Designing a minibinder against a DUF2493 domain-containing protein

The binder covered a surface of the target where a helix lay beside several strands and their connecting loops. A tryptophan, a phenylalanine and a group of aliphatic side chains formed the middle of this surface, with arginines and acidic residues around its rim. The target was a DUF2493 domain-containing protein from Eubacteriales, and the binder was a helical miniprotein of 93 residues. All structures and effects described here were predicted by a model, and none was tested by experiment.

Target sequence: MRVAIIGSRSITMDAYEDMVRFIPRGASEIVSGGAEGADQLAAEYARRASLPLKVFRPDYTRGGKSAPLQRNIQIVRYSDYVLALWDGRSRGTAHVIHHCIQEYTPIHVLIIRDGKLAETLFGQEDGHLLCPSAE

Starting binder sequence: QKKKKREELAEYILRKLRQIFHLSGDEAREELEDLKRVLRKSDVLDDDDVELIIEILEIFMDLAASGPPNPRNFRNFLRQFERFIRREFERRQ

In silico complex, binder last:
Amino acid sequence: MRVAIIGSRSITMDAYEDMVRFIPRGASEIVSGGAEGADQLAAEYARRASLPLKVFRPDYTRGGKSAPLQRNIQIVRYSDYVLALWDGRSRGTAHVIHHCIQEYTPIHVLIIRDGKLAETLFGQEDGHLLCPSAE
Amino acid sequence: QKKKKREELAEYILRKLRQIFHLSGDEAREELEDLKRVLRKSDVLDDDDVELIIEILEIFMDLAASGPPNPRNFRNFLRQFERFIRREFERRQ
């Protein structure tokens, strides 16, 4: 299983232990964007777990200002599962979430506040719809 | 009283989202901006919770604007957002 670990540049190593609890047991390759923040936690996990690390960096010579967004699409399409560490503010992480939902890539979002896990979103679902009419 | 206001706000958010689903781009954006104003004036949630909800609403708008989404993914997103909203309003003491 190719597991992407991505997220906000504001994420620090304080979130590492919280993050590890959500990494699927079947992870065989870690995928990262190579940036600061959450991407550094991805690299550290791959190192500690002795897993391969695949890094997708922006190609500014081809993508110009949109290179980080194009890189994010590459990550989503390459990966079997995405773990996103989000400060609730970064637009780059919001774009990854958007593409995962649009392309059927499983995603789990960890909301990080003050260096610690505050909330989770979009975890695995077995059932199809819990219909809004169930309200 | 504060618990009742939270429940009313949660119902308002969810109802507004269902309405936005049936609107065109400019109308949908206008309704979303109105919803953001209601959220920011509310005194029943922390500022951090309000801003998180707003960012998730912007993801919803980005999905709607990106062309026709996979309908199953879109319904799944709405359902998970609905669960999140209800959880946030219940957890808020």

The starting binder met the target with its third and fourth helices. From helix 3, Leu52, Glu55, Ile56 and Ile59 gathered around the target's Trp86, while Leu63 rested on the target helix at His98 and Ile101. From helix 4, Phe77 lay against the target's Ile101 and Phe122, and Phe84 against its Glu119 and Leu121. Salt bridges at the rim engaged the target's Arg91, Arg113, Glu119 and Glu125. Each mutant carried one or more binder swaps, chosen by a script, and was built on and compared with the running best.

1. The swap F21L was predicted to be strongly advantageous. Position 21 lay in the binder's first helix, and neither phenylalanine nor leucine made a lasting contact with the target, so the contacts did not explain the gain. The smaller side chain may have changed how the binder's helices settled against one another. This mutant became the running best.

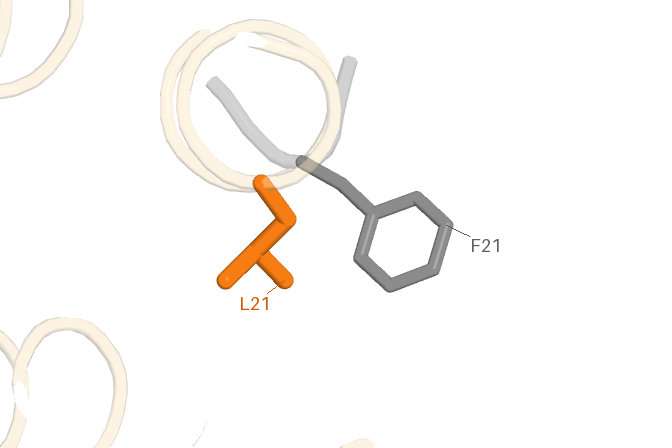
The F21L swap, with the old side chain in gray and the new one in orange; target residues, blue in close-ups, are too distant to appear here. Each close-up shows one of several predicted models, with close polar atoms joined by dashes; the text follows the consensus of the predictions, so the two can differ.

2. With L52A/F81V/F84Y, predicted affinity decreased sharply. Leu52 in helix 3 had rested on the target's Trp86 and Ile111. In helix 4, Phe81 had only grazed the target's Phe122, while Phe84 had covered its Glu119 and Leu121. The model could not place the mutant reliably, so its new contacts were unknown. Shrinking two hydrophobic side chains and adding a hydroxyl to a third could have disturbed either the interface or the fold. All three swaps were discarded.

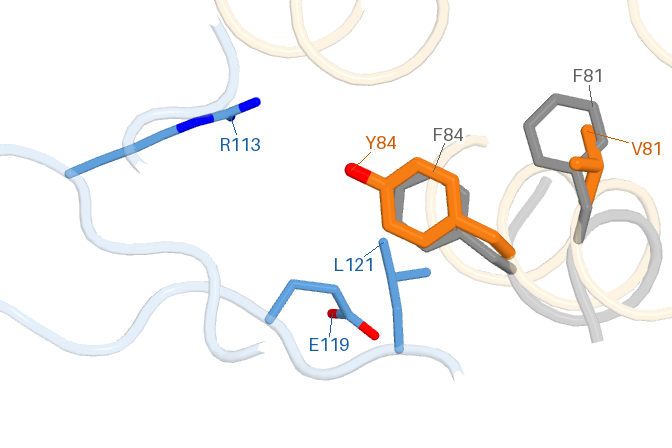
F84Y and F81V overlaid on the earlier design's pose, with target residues Arg113, Glu119 and Leu121.

3. The mutant F77Y/R87I was expected to be a stronger binder. Both positions lay in helix 4. Phe77 had touched the target's Ile101, Ile107 and Phe122, and in this model Tyr77 kept Ile101 and Phe122. Ile87 gave up the salt bridge from Arg87 to the target's Glu119, and the binder's Gln80 lost its hydrogen bond to the backbone of Phe122. These losses did not explain an improvement, although tyrosine did preserve an aromatic ring on a hydrophobic patch. Neither swap could be credited alone, and both were carried forward.

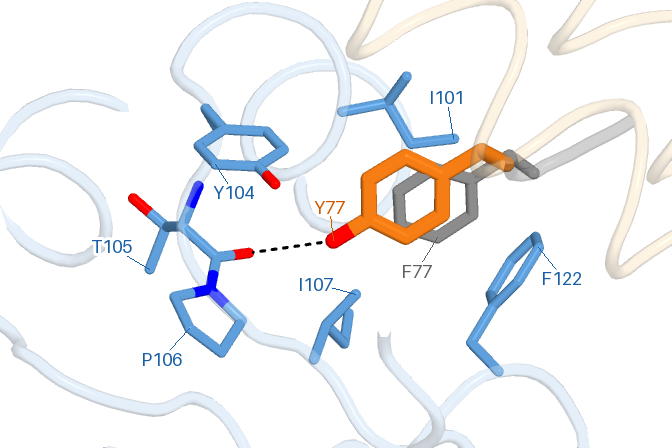
F77Y among target residues Ile101, Tyr104, Thr105, Pro106, Ile107 and Phe122.

4. For D49S/F60V, both in helix 3, computed binding went down. Asp49 had formed a salt bridge with the target's Arg113, which the neutral serine scarcely reached, and Val60 lost the light touch of Phe60 on the target's Phe122. The binder shifted, gaining hydrogen bonds to the target's Gly123 and Gln124 but losing, among other contacts, the backbone hydrogen bond from its own Asp48 to Arg113. The lost charge, the lost ring or both may have been responsible. The running best was unchanged.

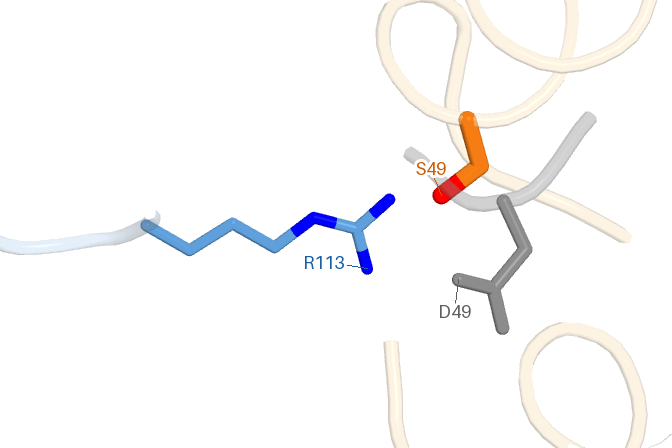
D49S beside the target's Arg113.

5. The combination D46Y/F81Y/F84L was far less likely to bind, by the model. Asp46, in a binder loop, had only brushed the target's Arg113, and Phe81 had been similarly peripheral. Phe84, lying on the target's Glu119 and Leu121, had the most contact to lose. No dependable bound arrangement emerged, and the mutant was dropped. As in mutant 2, positions 81 and 84 had changed together, which cast suspicion on this part of helix 4 without separating the two.

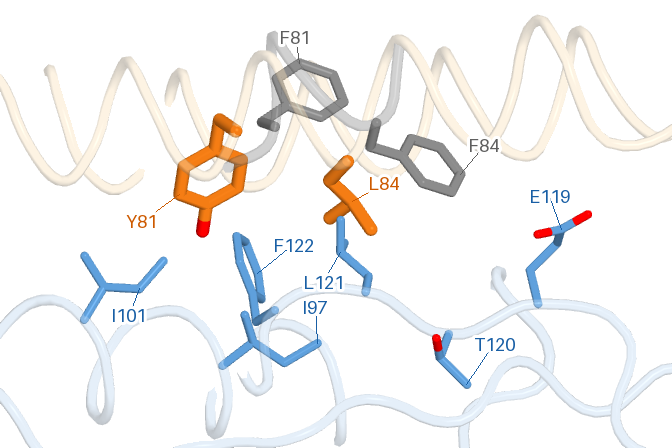
F84L and F81Y superimposed on the earlier design's pose, with target residues Ile97, Ile101 and Glu119 through Phe122.

6. With E55I, predicted affinity increased. Glu55 in helix 3 had leaned on the target's Trp86 and formed a salt bridge with its Arg91. Isoleucine gave up the charge pairing but lay against Trp86, Arg91 and the target's Arg89, while the binder's Phe60 settled onto the target's Phe122. An indole ring and the aliphatic stems of arginines offer considerable nonpolar surface, and covering it was probably worth more than the salt bridge. E55I joined the running best.

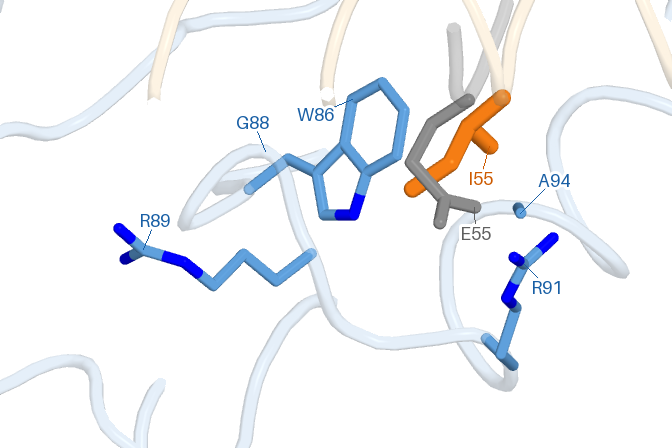
E55I with target residues Trp86, Gly88, Arg89, Arg91 and Ala94.

7. The swap F60Y was predicted to be severely damaging. Phe60 in helix 3 had rested against the target's Phe122, and with tyrosine there the model found no convincing placement for the binder. The only chemical difference was a hydroxyl, which may have been crowded or left without a hydrogen-bond partner in nonpolar surroundings. The same exchange had been accommodated at binder position 77, so its effect appeared to depend on the site. Phe60 was retained.

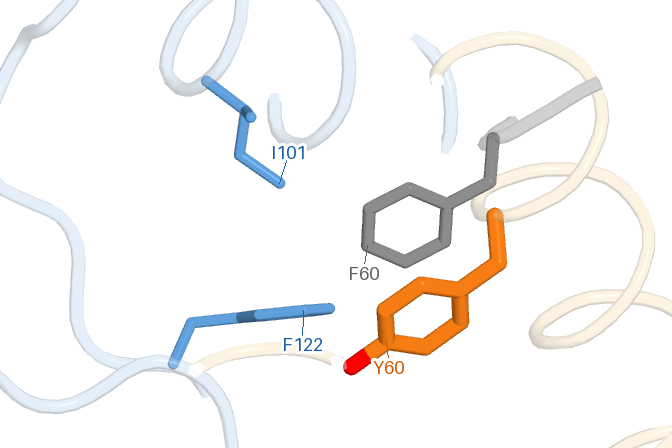
F60Y next to the target's Ile101 and Phe122.

8. The mutant E51F/F84V was expected to be a much weaker binder. Glu51 in helix 3 had made only glancing contact with the target's Gly88, Arg89 and Arg91, whereas Phe84 had sat on its Glu119 and Leu121. The mutant's position on the target was too uncertain to assign contacts. Valine is shorter than phenylalanine and less suited to a helix, which offered one explanation, but the new ring at position 51 could also have contributed. Neither swap was kept.

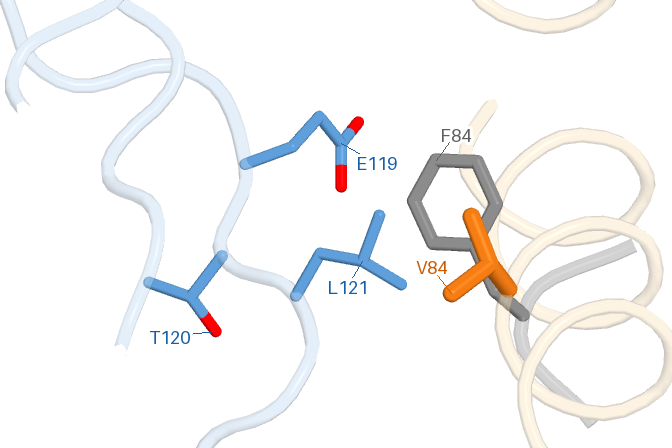
F84V laid onto the earlier design's pose, near target residues Glu119, Thr120 and Leu121.

9. For L52M/F60Y/N73D, computed binding went down steeply. Met52 kept the leucine's contacts with the target's Trp86 and Ile111 and also reached Gly88. Tyr60 still met the target's Phe122, but Asp73 in helix 4 lost the asparagine's contact with the target's Tyr104. The binder shifted, making some new contacts while its Ile59, Leu63 and Tyr77 parted from the target's Ala94, His98 and Ile107, respectively. Since F60Y had been damaging alone, it was the likeliest cause, and the other swaps could not be judged. The running best stood.

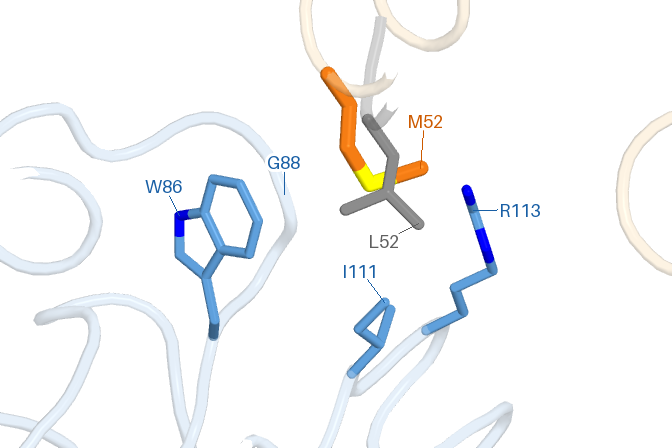
L52M with target residues Trp86, Gly88, Ile111 and Arg113.

10. The pair L63N/R86P left the design much less likely to bind, by the model. Leu63 in helix 3 had covered His98, Ile101 and Gln102 on the target helix, while the binder's Arg86 had no persistent partner on the target. No reliable complex was obtained. Asparagine put a polar amide in place of a hydrophobic contact, and proline, which lacks a backbone amide hydrogen, could have distorted helix 4. Either might have sufficed, and both were rejected.

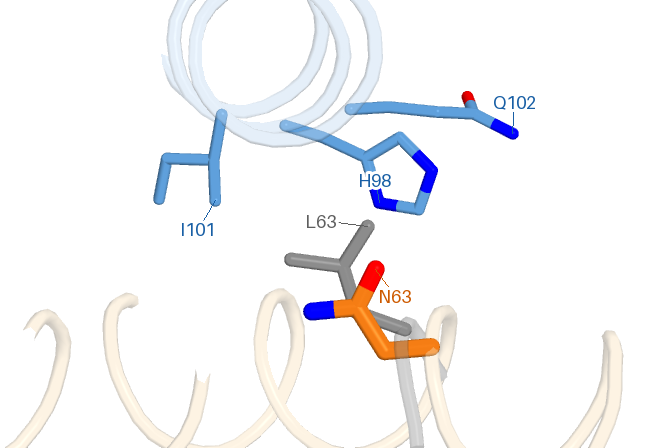
L63N overlaid on the earlier design's pose, facing the target's His98, Ile101 and Gln102.

11. The swap I55L was predicted to be tolerated, with essentially no change. Leucine touched the same target residues as isoleucine, namely Trp86, Arg89 and Arg91. Together with mutant 6, this suggested that the site rewarded a hydrophobic side chain of this size and cared little where it branched. The running best kept Ile55.

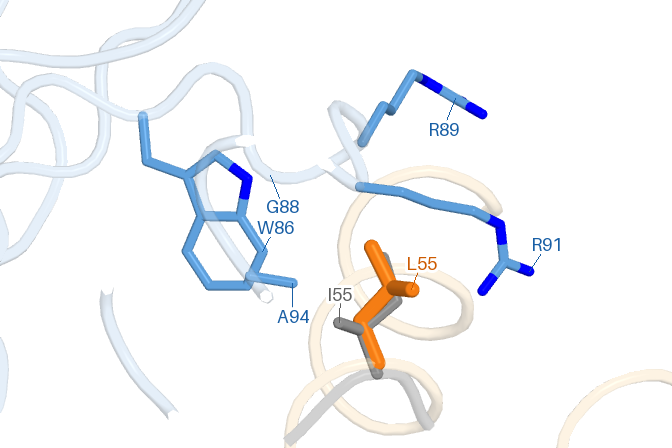
I55L among target residues Trp86, Gly88, Arg89, Arg91 and Ala94.

12. With Q80L, predicted affinity decreased greatly. Gln80 in helix 4 had lain against the target's Phe122 and hydrogen-bonded to the backbone of its Gly123. The leucine mutant could not be positioned with confidence. Leucine is similar in size but has no side-chain donor or acceptor, so the result suggested that the backbone of this target loop needed a polar partner. Gln80 stayed.

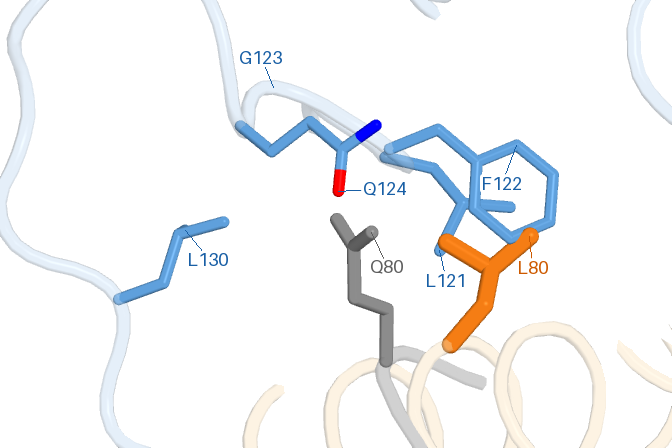
Q80L superimposed on the earlier design's pose, with target residues Leu121 through Gln124 and Leu130.

13. The mutant Y12D/D48R/L52T was expected to be a stronger binder. Position 12, in helix 1, had no regular target contact before or after. In helix 3, Asp48 had formed salt bridges with the target's Arg89 and Arg113. Arg48 paired with the target's Asp114 instead, and kept the packing and backbone hydrogen bond to Arg113 despite their like charges. Thr52 lost the leucine's contact with the target's Ile111 but stayed on Trp86, and it hydrogen-bonded to Arg113 and the backbone of the target's Gly88. The binder's Phe84 now reached Ile111. The new polar network plausibly suited this rim of the site, although no swap was tested alone. All three entered the running best.

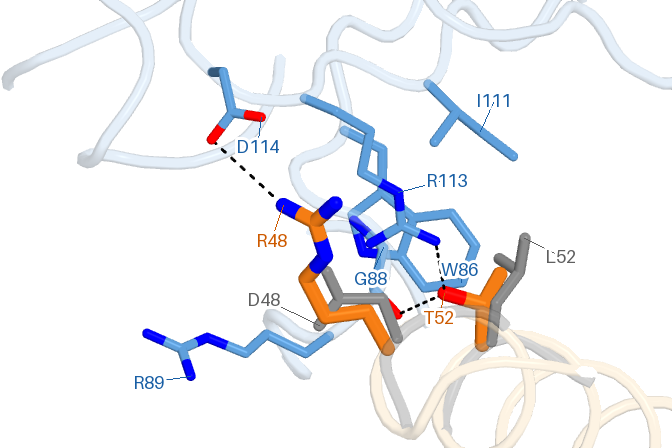
L52T and D48R with target residues Trp86, Gly88, Arg89, Ile111, Arg113 and Asp114.

14. For E88D, computed binding went down. Glu88 in helix 4 had sat near the target's Glu119, another negative charge, and Asp88 did the same, so the contacts alone did not explain the decline. The shorter side chain may have had less freedom to turn away, or its lower helix propensity may have loosened the end of the helix. The swap was not adopted.

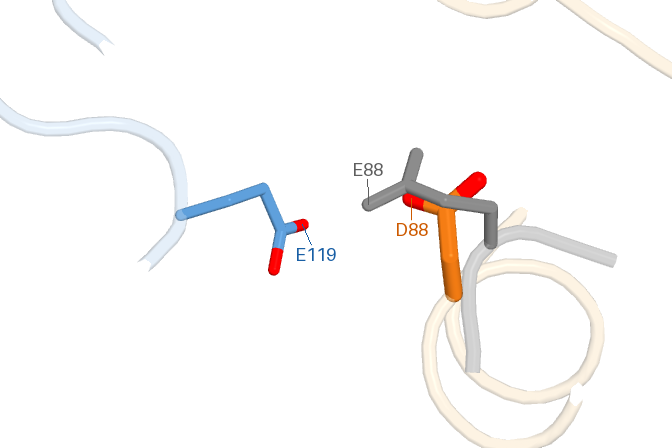
E88D near the target's Glu119.

15. With L63I, predicted affinity was about the same. Isoleucine preserved the leucine's contacts with the target's His98 and Ile101 but not Gln102. Elsewhere, the binder's Phe60 reached Ile101, and its Gln80 lost a hydrogen bond to the backbone of the target's Gln124. Either aliphatic side chain seemed adequate to cover the target helix, and the running best retained Leu63.

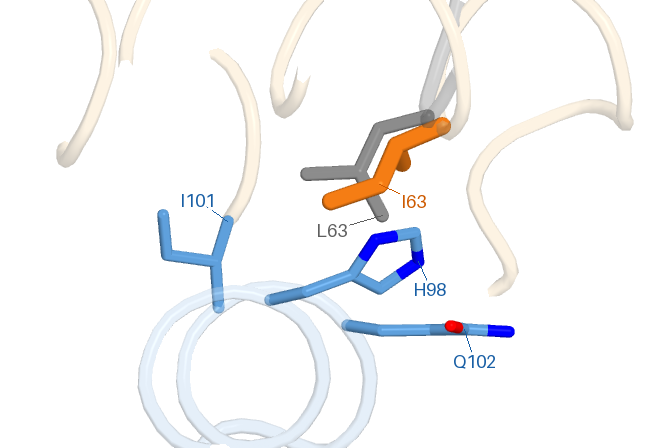
L63I against target residues His98, Ile101 and Gln102.

16. The pair L63I/E88I was predicted to be tolerated, with no clear gain or loss. Ile63 again met the target's His98 and Ile101 without Gln102. Ile88 removed the negative charge near the target's Glu119 and made no stable contact of its own. Because L63I alone had been neutral, the repulsion at binder position 88 probably cost little. Neither swap was carried forward.

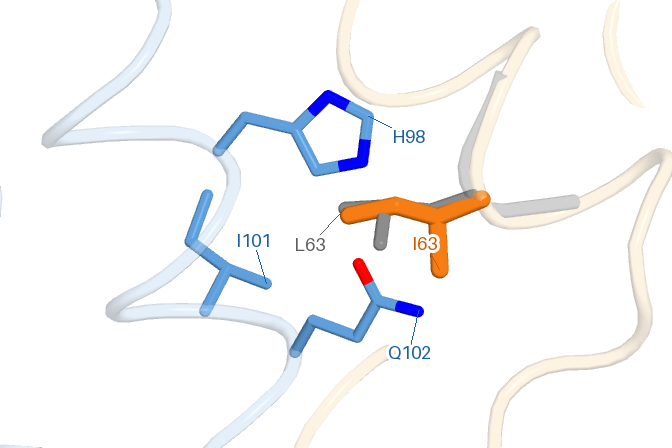
The L63I swap of L63I/E88I, with the target's His98, Ile101 and Gln102.

17. The mutant E51R/L63Y was expected to be a weaker binder. Glu51 had rested against the target's Arg89, and Arg51 kept that contact while bringing positive charges together. Tyr63 touched the target's Ile101 and Gln102 but, unlike leucine, missed His98, and the binder's Tyr77 lost the target's Ile107. Charge repulsion and an ill-fitting ring were both reasonable explanations. The mutant was set aside.

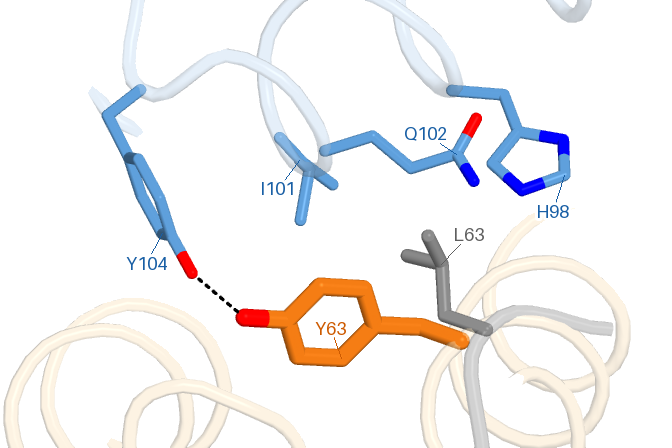
L63Y with target residues His98, Ile101, Gln102 and Tyr104.

18. The combination F60I/F84L was predicted to be highly damaging. Ile60 no longer reached the target's Phe122, whereas Leu84 kept the phenylalanine's contacts with the target's Ile111, Glu119 and Leu121. The binder's Glu51, Asn73 and Tyr77 also came away from the target's Arg89, Tyr104 and Ile107, respectively. The direct loss pointed to position 60, but every mutant altered at position 84 had also fared badly, so either ring might have mattered. Both phenylalanines were kept.

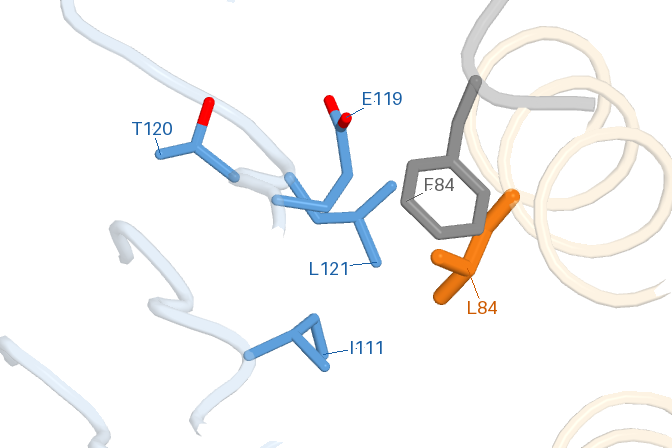
F84L beside target residues Ile111, Glu119, Thr120 and Leu121.

19. The swap E30R left computed binding roughly unchanged. Position 30 lay in the binder's second helix, where neither glutamate nor arginine consistently touched the target. The charge reversal presumably had no interface partner to attract or repel, and the running best remained as it was.

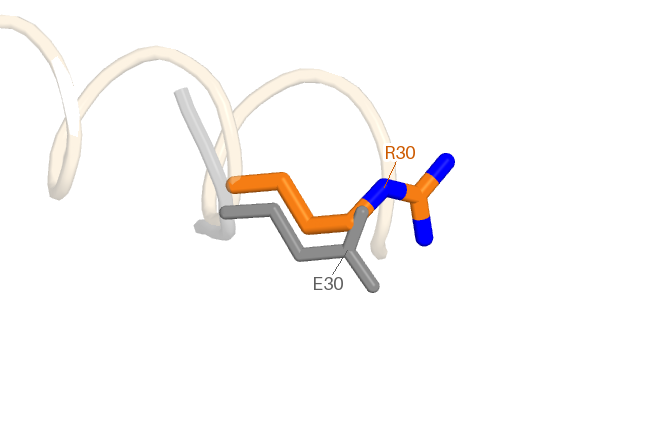
E30R, with no target residue near enough to be drawn.

The best design overall was mutant 13, which carried Y12D/F21L/D48R/L52T/E55I/F77Y/R87I relative to the start. It was expected to be a far stronger binder than the starting design, and its interface was predicted with confidence.

Final binder sequence: QKKKKREELAEDILRKLRQILHLSGDEAREELEDLKRVLRKSDVLDDRDVETIIIILEIFMDLAASGPPNPRNFRNYLRQFERFIRIEFERRQ

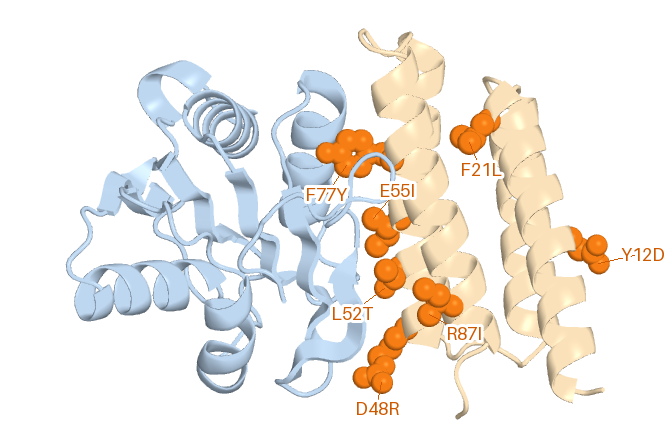
The whole final complex, with the target in pale blue, the binder in pale orange and the side chains that differ from the start as orange spheres.

The predictions favored a binder that covered the middle of this site with hydrophobic side chains from two helices. On helix 3, this meant isoleucine or leucine at position 55 against the target's Trp86 and nearby arginines, and either residue at position 63 against the target's His98 and Ile101. The binder's Ile56 and Ile59 lay between them and were never varied. The favored aromatic residues were the binder's Phe60 and Tyr77 around the target's Phe122, and its Phe84 over the target's Ile111, Glu119 and Leu121, although positions 77 and 84 were changed only alongside others. Away from the interface, leucine was strongly preferred to phenylalanine at binder position 21.

At the rim, the predictions favored polar partners for the target's backbone and charges. The clearest case was the binder's Gln80, beside the target loop from Phe122 to Gln124. Combined swaps also supported the binder's Thr52 by the target's Gly88 and Arg113, its Asp49 opposite Arg113, and its Arg48 opposite the target's Asp114. Single swaps argued against tyrosine at binder position 60, leucine at 80 and aspartate at 88. With less certainty, the predictions also disfavored smaller side chains at 60 and 84, replacement of Phe81, asparagine or tyrosine at 63, a positive charge at 51, and proline within helix 4.